# Nanobody variants against an SCP2 domain-containing protein

The target is an SCP2 domain-containing protein from Alphaproteobacteria.

Target sequence: MFLKLVEKDERRETLSEMARYLNTNFIISTIDTEYLVNIEKGSVTTVQEGPFVMPSYNFKLTAPKDEWLKFLQPIPQPGSHDIIAMLRRKVLKFDGDLHPLMSHLLYFKLLLASLRPQEKEI

Starting nanobody (numbered sequentially, not by an antibody scheme): QVQLQESGGGLVQPGGSLRLSCAASGDISNIDVMGWYRQSPGKQRELVATIFPFLSPGHVYSVKGRFTISRENAKNAWYLQMNSLKPEDTGVYYCHAYTSIYGDSWGQGTQVTVSS

In silico complex, binder last:
């Protein structure tokens, strides 16, 4: 699900400039599975799938797999389209250091949205 | 939609202080994030301070210890207190609001110039 974040993608390559000072790591959790994402100078350098023993990370985003699947739809419904909306609905939980997320909120929104399949008009 | 209006910018000597104000109007009941960004000449717009009111604890954050964000009790205005100003703080300061419905909203910016 989230392993594709490390794959070469033009959408993600253009994001690095807006976050060129960002060096962090974070966990994306579906509750049953964890993904450790490393970012250097705004670029995703590695993504590792758990389980982990005592991982080091700055922050963690936790939501059920079903909620992440709703977020990853090509055109997600309101309330599932945005991690801030998911936090407000209490279906997404945040743990750890707020600084990296809050200082680069648009970057993370666009980074996670870059995993959505290409949209088609119907 | 949310409209934002900054005030309080100006010219100040190094070591001085300024207080920027942001007044929000329109559909203000849905503001999820409030903040301040700045853009220095030749640089990208960067985060200065933010409030994330529905997260607890630690929902107030500032990139520099010299800068403090606060909001009014009515939640339709927020402020940036800037102390011990340096020439590197010179730039255009934008207030920012984020809603999950409308996305980002920006003011037009207020100039802060720090020079002796």
């Amino acid at each position: 699900m989230f392993l594709k974040l490390v794959e070469k993608d033009e959408r993600r390559e253009t994001l690095s400039e807006m976050a060129r000072y960002l060096n962090t790591n974070f966990i994306i959790s579906t509750i049953d599975t964890e993904y450790l994402v490393n970012i250097e100078k705004g670029s995703v350098t590695t993504v590792q799938e758990g389980p982990f023993v005592m991982p080091s990370y700055n922050f963690k985003l936790t939501a059920p797999k079903d909620e992440w699947l709703k977020f990853l739809q090509p055109i997600p419904q309101p309330g599932s389209h945005d991690i801030i909306a998911m936090l407000r609905r209490k279906v997404l939980k945040f743990d750890g250091d707020l600084h990296p997320l809050m200082s680069h909120l648009l970057y993370f929104k666009l980074l996670l949205a870059s995993l959505r399949p290409q949209e088609k008009e119907i | 939609q949310v409209q934002l209006q900054e005030s309080g910018g100006g010219l100040v000597q190094p070591g001085g202080s300024l207080r920027l104000s942001c007044a929000a109007s329109g559909d203000i009941s849905n503001i999820d994030v409030m903040g301040w960004y700045r853009q220095s000449p030749g640089k990208q717009r960067e985060l200065v301070a933010t409030i994330f009111p529905f997260l607890s604890p630690g929902h107030v954050y500032s990139v520099k210890g010299r800068f403090t964000i606060s909001r009014e009790n009515a939640k339709n205005a927020w402020y940036l207190q800037m102390n011990s100003l340096k020439p590197e703080d010179t730039g255009v300061y934008y207030c920012h609001a984020y809603t999950s419905i409308y996305g980002d909203s920006w003011g037009q910016g207020t100039q802060v110039t720090v020079s002796s």

All structures and outcomes here are computed predictions about the binding interface, not measurements.

## T50F

With T50F, in the binder's CDR2, predicted binding is greatly improved. Thr50 already touches the target's helical Met102, and Phe50 keeps that partner, probably covering its flexible, nonpolar side chain more fully. The binder's Phe52 also reaches target Phe94, and Ser100 gains a side-chain hydrogen bond to target His81. This variant becomes the parent.

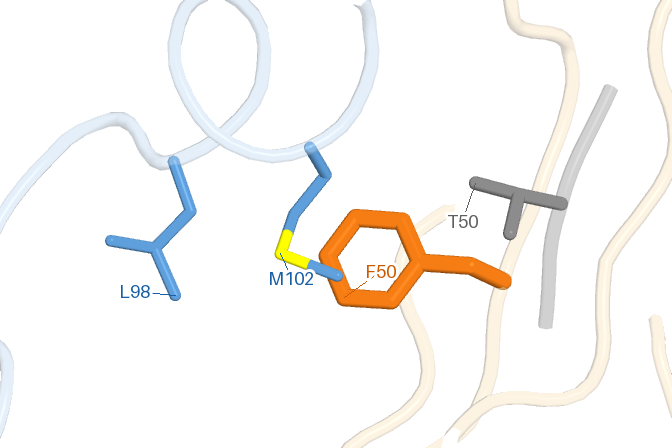
T50F near target Leu98 and Met102, with the old side chain in gray, the new one in orange and target residues in blue. Dashes in these pictures mark polar contacts in a single prediction; the text follows the consensus of the predictions, so the two can differ.

## F52E

F52E, also in CDR2, sharply reduces predicted binding. The parent's Phe52 nestles against the target's Leu87, Phe94 and Met102, whereas the variant cannot be placed on the target with confidence. A likely reason is that glutamate would have to shed water in a hydrophobic patch with nothing to balance its charge. The parent stays.

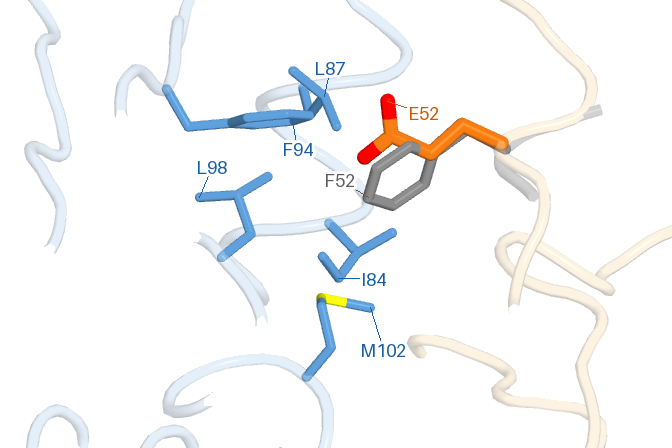
F52E laid onto the parent's pose, with target Ile84, Leu87, Phe94, Leu98 and Met102.

## P53S/I101D

Predicted binding is improved by P53S/I101D. In CDR3, Ile101 only grazes the target's loop residue His81, while Asp101 hydrogen-bonds to it, although Ser100 loses its packing against that histidine. In CDR2, Ser53 brushes target Arg88, where proline had no lasting contact. The new hydrogen bond is a plausible contributor, but the changes are not tested apart. Both enter the new parent.

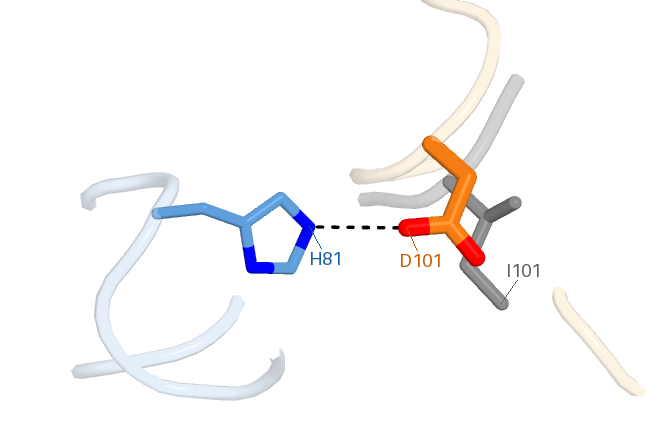
I101D beside target His81.

## I28V/S100A

I28V/S100A leaves predicted binding essentially unchanged. Position 28, in CDR1, stays clear of the target with either residue. In CDR3, Ala100 gives up serine's hydrogen bonds to target His81 but still rests against Asp82 and keeps a backbone hydrogen bond to Lys109. Neither change is carried forward.

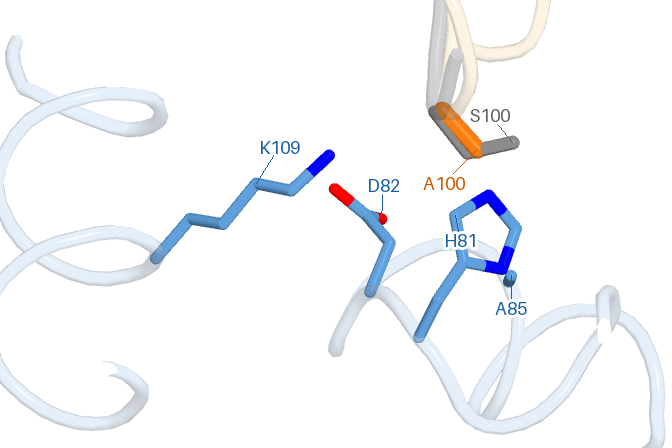
S100A with target His81, Asp82, Ala85 and Lys109.

## S100A

For S100A alone, predicted binding is again about the same. The bonds to target His81 disappear, while the contacts with Asp82 and Lys109 persist. With the change isolated, the serine hydroxyl looks dispensable, perhaps because water can satisfy these polar groups about as well. The parent keeps Ser100.

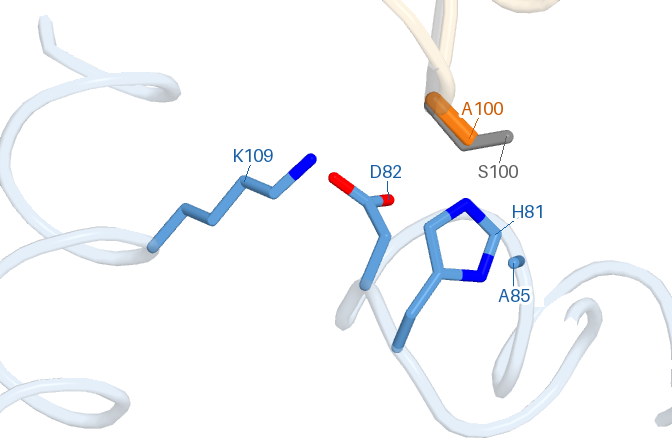
S100A on its own, near target His81, Asp82, Ala85 and Lys109.

## T99S

T99S, in CDR3, makes no appreciable difference to predicted binding. Neither threonine nor serine holds a contact with the target here. The neighboring Ser100 loses its side-chain hydrogen bond to target His81, another sign that this bond matters little. The parent is retained.

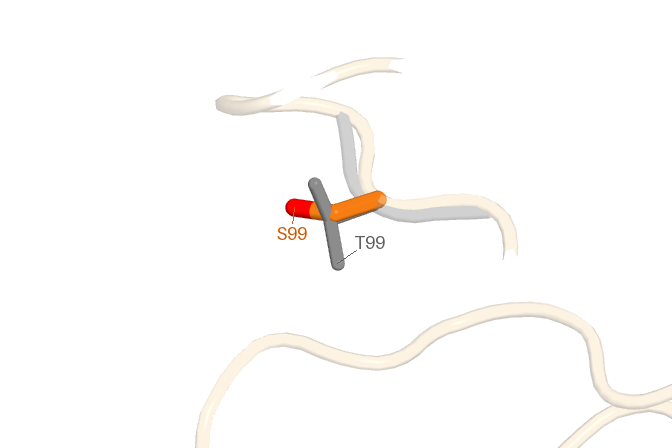
T99S, with no target residue close enough to be drawn.

## V33F/F50Y

Predicted binding is greatly reduced with V33F/F50Y. In CDR1, Val33 touches target Met102, and Phe33 extends to Ile84 and Leu105 as well. Tyr50 remains against Met102. CDR3 rearranges its contacts: Tyr98 gains a hydrogen bond to target Lys109, but Ser100 and Asp101 lose side-chain bonds to His81, and Ser100 loses its backbone bond to Lys109. Crowding by the new ring or a hydroxyl in nonpolar surroundings could be responsible. The variant is set aside.

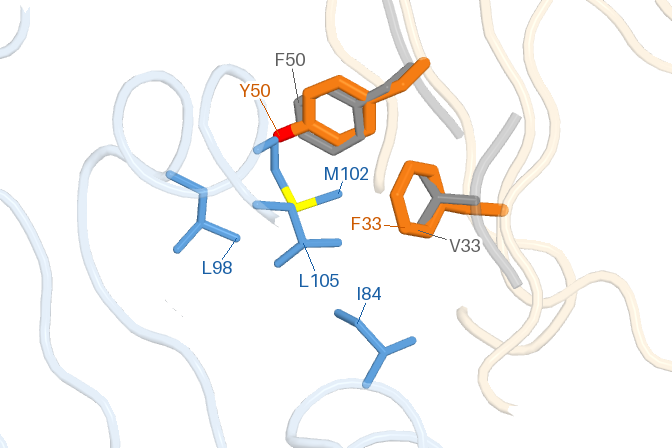
V33F/F50Y with target Ile84, Leu98, Met102 and Leu105.

## F50Y/H59Y/Y98N/D101H

The combination F50Y/H59Y/Y98N/D101H reduces predicted binding by a wide margin. In CDR3, Tyr98 hydrogen-bonds to target Asp82 and lies against Asp82, Ile84 and Leu105. Asn98 keeps only Leu105 and bonds to Lys109 instead. His101 loses aspartate's bond to target His81, and the binder's Asp32 comes close to the like-charged Asp82. Tyr50 still meets Met102, and CDR2 position 59 remains away from the target. No single change can be blamed, and the parent stands.

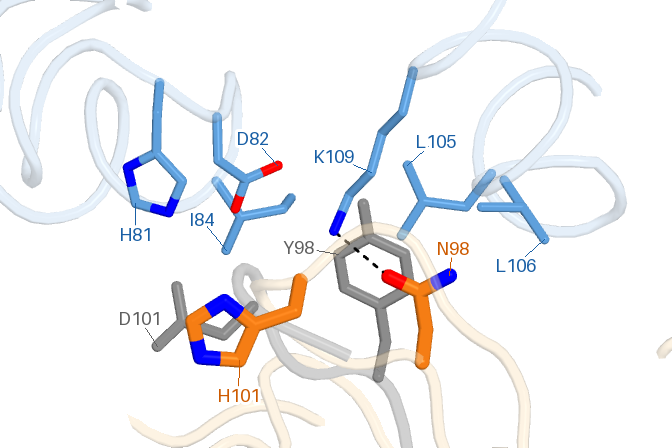
Y98N/D101H with target His81, Asp82, Ile84, Leu105, Leu106 and Lys109.

## F50I

F50I strongly reduces predicted binding. Ile50 still touches target Met102, but the binder's Phe52 loses Phe94 and, along with framework Tyr61, picks up Leu98. Hydrophobicity alone is evidently not enough at position 50. Isoleucine branches near the backbone, as threonine does, and may fail to provide the flat surface that seats Met102 and positions Phe52. Phe50 stays in the parent.

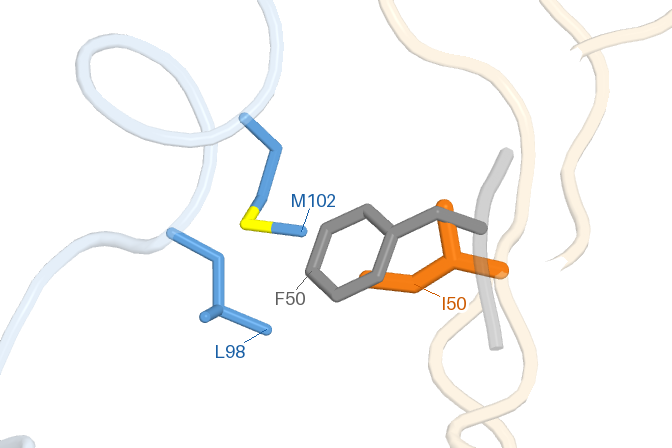
F50I near target Leu98 and Met102.

## I31L/M34L/F50T/F52L

With I31L/M34L/F50T/F52L, predicted binding is much reduced. Thr50 and Leu52 both touch target Met102, but Leu52 lacks phenylalanine's contacts with Leu87 and Phe94. The binder's Val33 also loses Met102, and framework Leu47 lets go of His99. In CDR1, Leu31 drops a faint contact with Arg88, and position 34 has none before or after. Removing both aromatic rings probably leaves the hydrophobic patch poorly filled. None of these changes is kept.

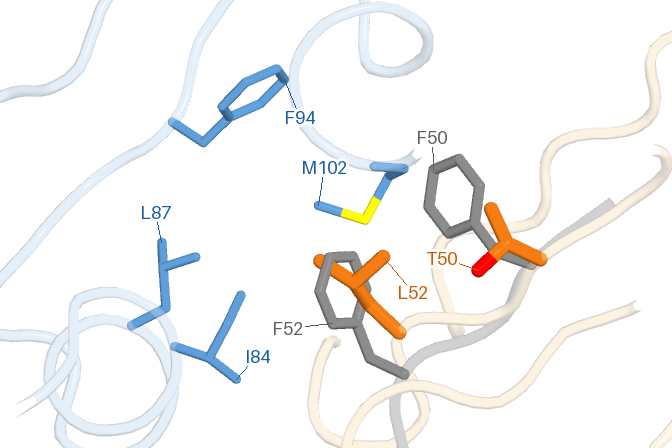
F50T/F52L with target Ile84, Leu87, Phe94 and Met102.

## N30S

Predicted binding holds steady with N30S. This CDR1 position has no persistent target contact as asparagine or serine, so one small polar residue seems as suitable as the other. The binder's Phe50 gains a contact with target Leu98, without evident benefit. The parent is unchanged.

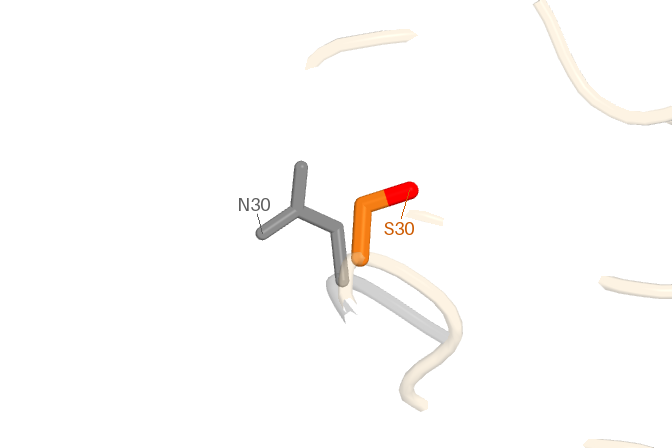
N30S, with no target residue near enough to show.

## F54I/H59K

F54I/H59K, both in CDR2, brings a large reduction in predicted binding. Phe54 spans Ile84, Leu87 and Arg88 on a target helix, while Ile54 reaches only Arg88. The binder's Leu55 settles more firmly against Leu87, apparently without compensating. Position 59 contacts nothing in either form, so the lost ring is the likelier cause, though the added charge cannot be excluded. The parent stays.

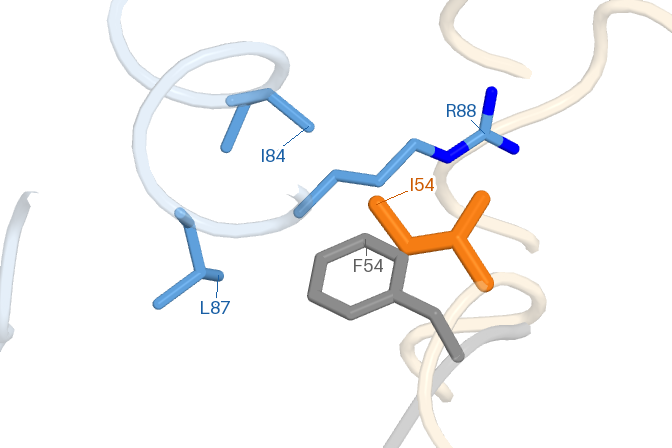
F54I with target Ile84, Leu87 and Arg88.

## V33I/F50Y/Y98W/D104S

Predicted binding is reduced for V33I/F50Y/Y98W/D104S. Ile33 adds target Ile84 to its Met102 contact, and Tyr50 stays on Met102. Trp98 lies against Leu105 and Leu106 but lacks tyrosine's contacts with Asp82 and Ile84, while the binder's Ser100 loses hold of Asp82 and Lys109. Ser104, in CDR3, gives up a marginal contact with Leu106. Every variant with Tyr50 so far has fared worse, but always alongside other changes, so its role is uncertain. This variant is dropped.

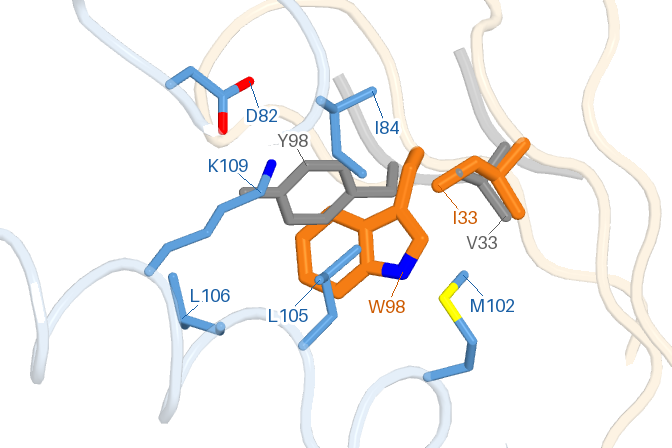
V33I/Y98W with target Asp82, Ile84, Met102, Leu105, Leu106 and Lys109.

## I31V/L55N/Y98S/S100G

I31V/L55N/Y98S/S100G leaves predicted binding about where it was. Ser98 merely skims target Leu105 and Lys109, Gly100 retains only a backbone bond to His81, and Val31 and Asn55 lose light contacts with Arg88 and Leu87. The Asp32 salt bridge to target Arg88 and the Asp101 bond to His81 also vanish. Meanwhile, Phe50 gains target Leu98 and the Thr99 backbone bonds to Lys109. The contacts do not explain why so many losses are tolerated. The parent is kept.

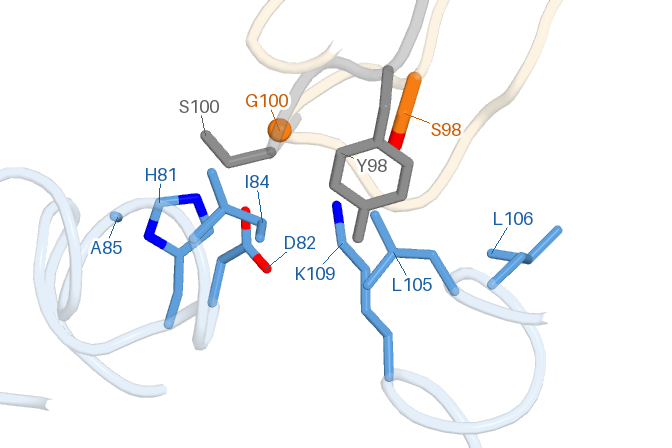
Y98S/S100G with target His81, Asp82, Ile84, Ala85, Leu105, Leu106 and Lys109.

## F54T/S100A

F54T/S100A reduces predicted binding. Thr54 only brushes target Arg88 and abandons Ile84 and Leu87, while Ala100 keeps Asp82 and Lys109 as before. Since S100A alone is neutral, the loss points to position 54. As with isoleucine, a short, branched side chain seems unable to cover the helix surface that phenylalanine spans. Neither change is adopted.

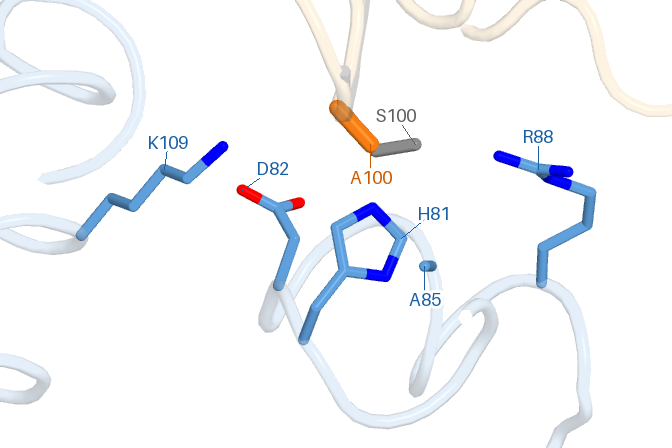
S100A in this variant, with target His81, Asp82, Ala85, Arg88 and Lys109.

## N30S/F50T/T99S/D101L

Predicted binding is steeply reduced with N30S/F50T/T99S/D101L. Thr50 loses target Met102 and only grazes Leu98, and framework Leu47 loses its contacts with His99, Met102 and Ser103 on the same helical stretch. Leu101 cannot form aspartate's hydrogen bond to target His81. Ser30 and Ser99 make no contacts and are each neutral alone, so suspicion falls on D101L and especially F50T, which reverses an isolated gain. The parent remains.

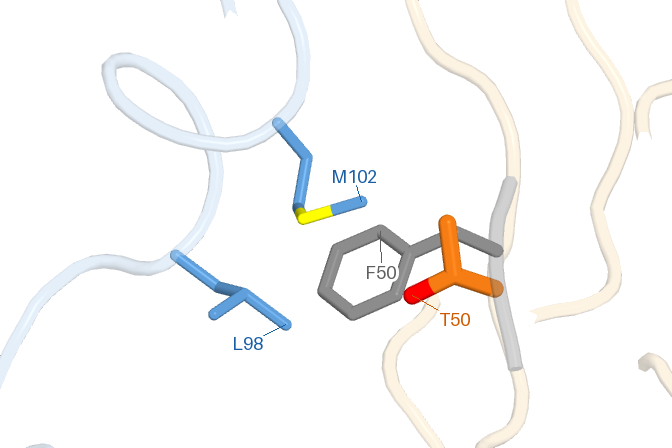
F50T near target Leu98 and Met102.

## Y98L

On its own, Y98L greatly reduces predicted binding. Leu98 keeps target Leu105 but loses Ile84 and Asp82, including the hydrogen bond. The binder's Ser100 also loses Asp82 and Lys109, which Tyr102 now contacts instead. Tyrosine's ring and hydroxyl seem well suited to this border between nonpolar and charged residues. Still, serine is tolerated here alongside other changes, including Gly100, so the need for tyrosine may depend on the rest of the loop. The parent keeps Tyr98.

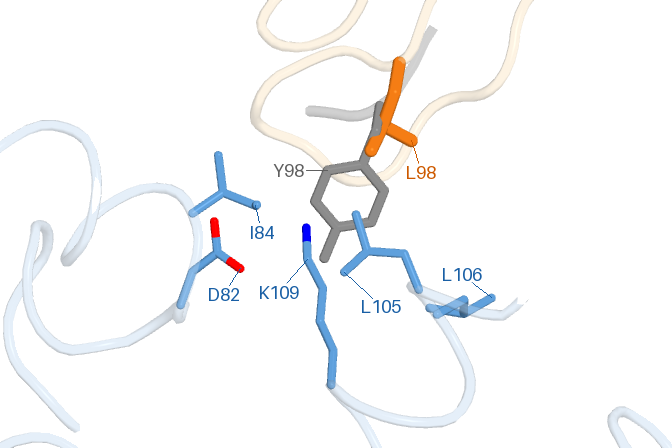
Y98L with target Asp82, Ile84, Leu105, Leu106 and Lys109.

## S29P/D32G/G58K/S100A

S29P/D32G/G58K/S100A improves predicted binding. In CDR1, Pro29 makes a backbone hydrogen bond to target Arg88, where serine had no contact. Gly32 gives up aspartate's salt bridge to Arg88 and only skims Ile84. Position 58, in CDR2, stays off the target, Ala100 keeps Asp82 and Lys109, and framework Tyr61 loses His99. Proline and glycine may reshape CDR1 favorably, or removing Asp32 may ease repulsion from target Asp82, but neither idea is tested in isolation. This variant becomes the parent.

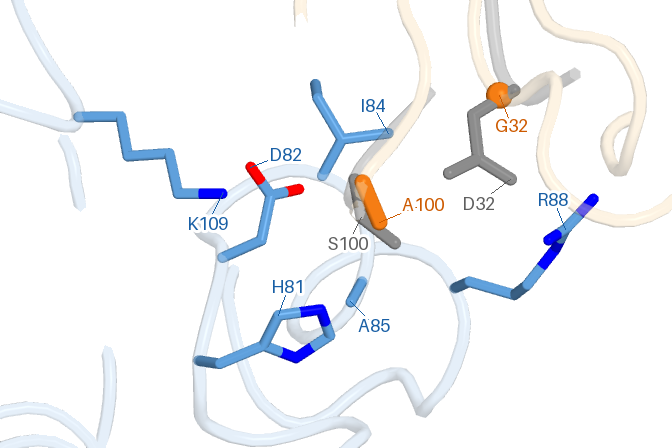
D32G/S100A with target His81, Asp82, Ile84, Ala85, Arg88 and Lys109.

## F50T/S53V/A100S/D101L

With F50T/S53V/A100S/D101L, predicted binding is greatly reduced. No reliable bound structure emerges, so the new contacts cannot be read. In the parent, Phe50 covers target Met102, Ser53 brushes Arg88, Ala100 meets Asp82 and Lys109, and Asp101 bonds to His81. Earlier results make the loss of Phe50 the leading suspect, though the others may contribute. The parent stands.

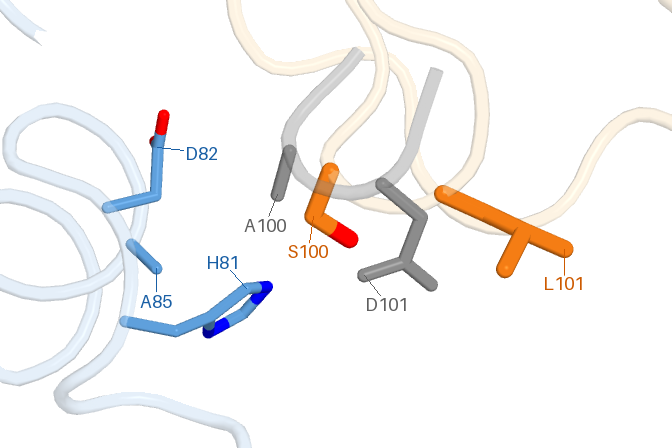
A100S/D101L laid onto the parent's pose, with target His81, Asp82 and Ala85.

## The resulting design

The best design overall carries S29P/D32G/T50F/P53S/G58K/S100A/I101D. Its predicted binding is greatly improved over the starting nanobody, and its interface is modelled with confidence.

Sequence: QVQLQESGGGLVQPGGSLRLSCAASGDIPNIGVMGWYRQSPGKQRELVAFIFSFLSPKHVYSVKGRFTISRENAKNAWYLQMNSLKPEDTGVYYCHAYTADYGDSWGQGTQVTVSS

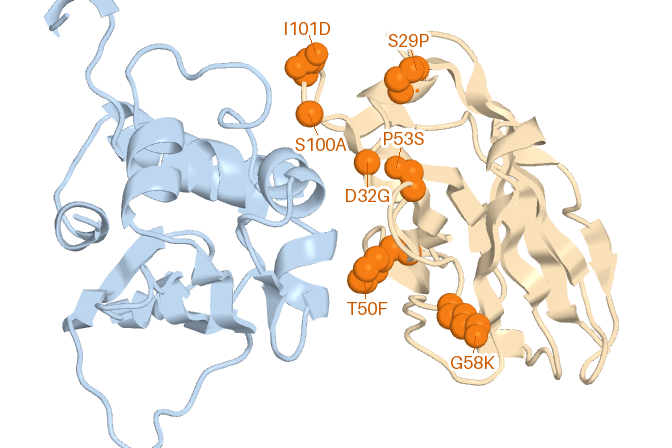
The whole complex, with the target in pale blue, the binder in pale orange and side chains that differ from the start as orange spheres.

## What the predictions favor

The predictions favor aromatic CDR2 side chains over the target's largely helical hydrophobic patch: Phe50 against Met102, Phe52 against Leu87, Phe94 and Met102, and Phe54 across Ile84, Leu87 and Arg88. The evidence is most direct at position 50, where phenylalanine far outperforms threonine and isoleucine. The binder's Val33, Leu47 and Tyr61 extend this nonpolar surface, and framework Gln44 touches target Tyr21.

At the polar rim, they favor Tyr98, which bonds to target Asp82 while lying against Ile84, Leu105 and Leu106, although one remodelled loop manages without it. Position 100 suits alanine or serine, with its backbone bonded to target Lys109. Asp101 beside target His81 and Pro29 with Gly32 near Arg88 are supported only as parts of combinations, and the salt bridge to Arg88 appears dispensable. Positions 28, 30 and 99 tolerate the conservative changes tried.

The changes to avoid are a negative charge at 52, smaller or branched replacements for the CDR2 phenylalanines, and leucine at 98. Tyrosine at 50 and extra bulk at 33 also deserve caution, since they appear only in variants with reduced predicted binding.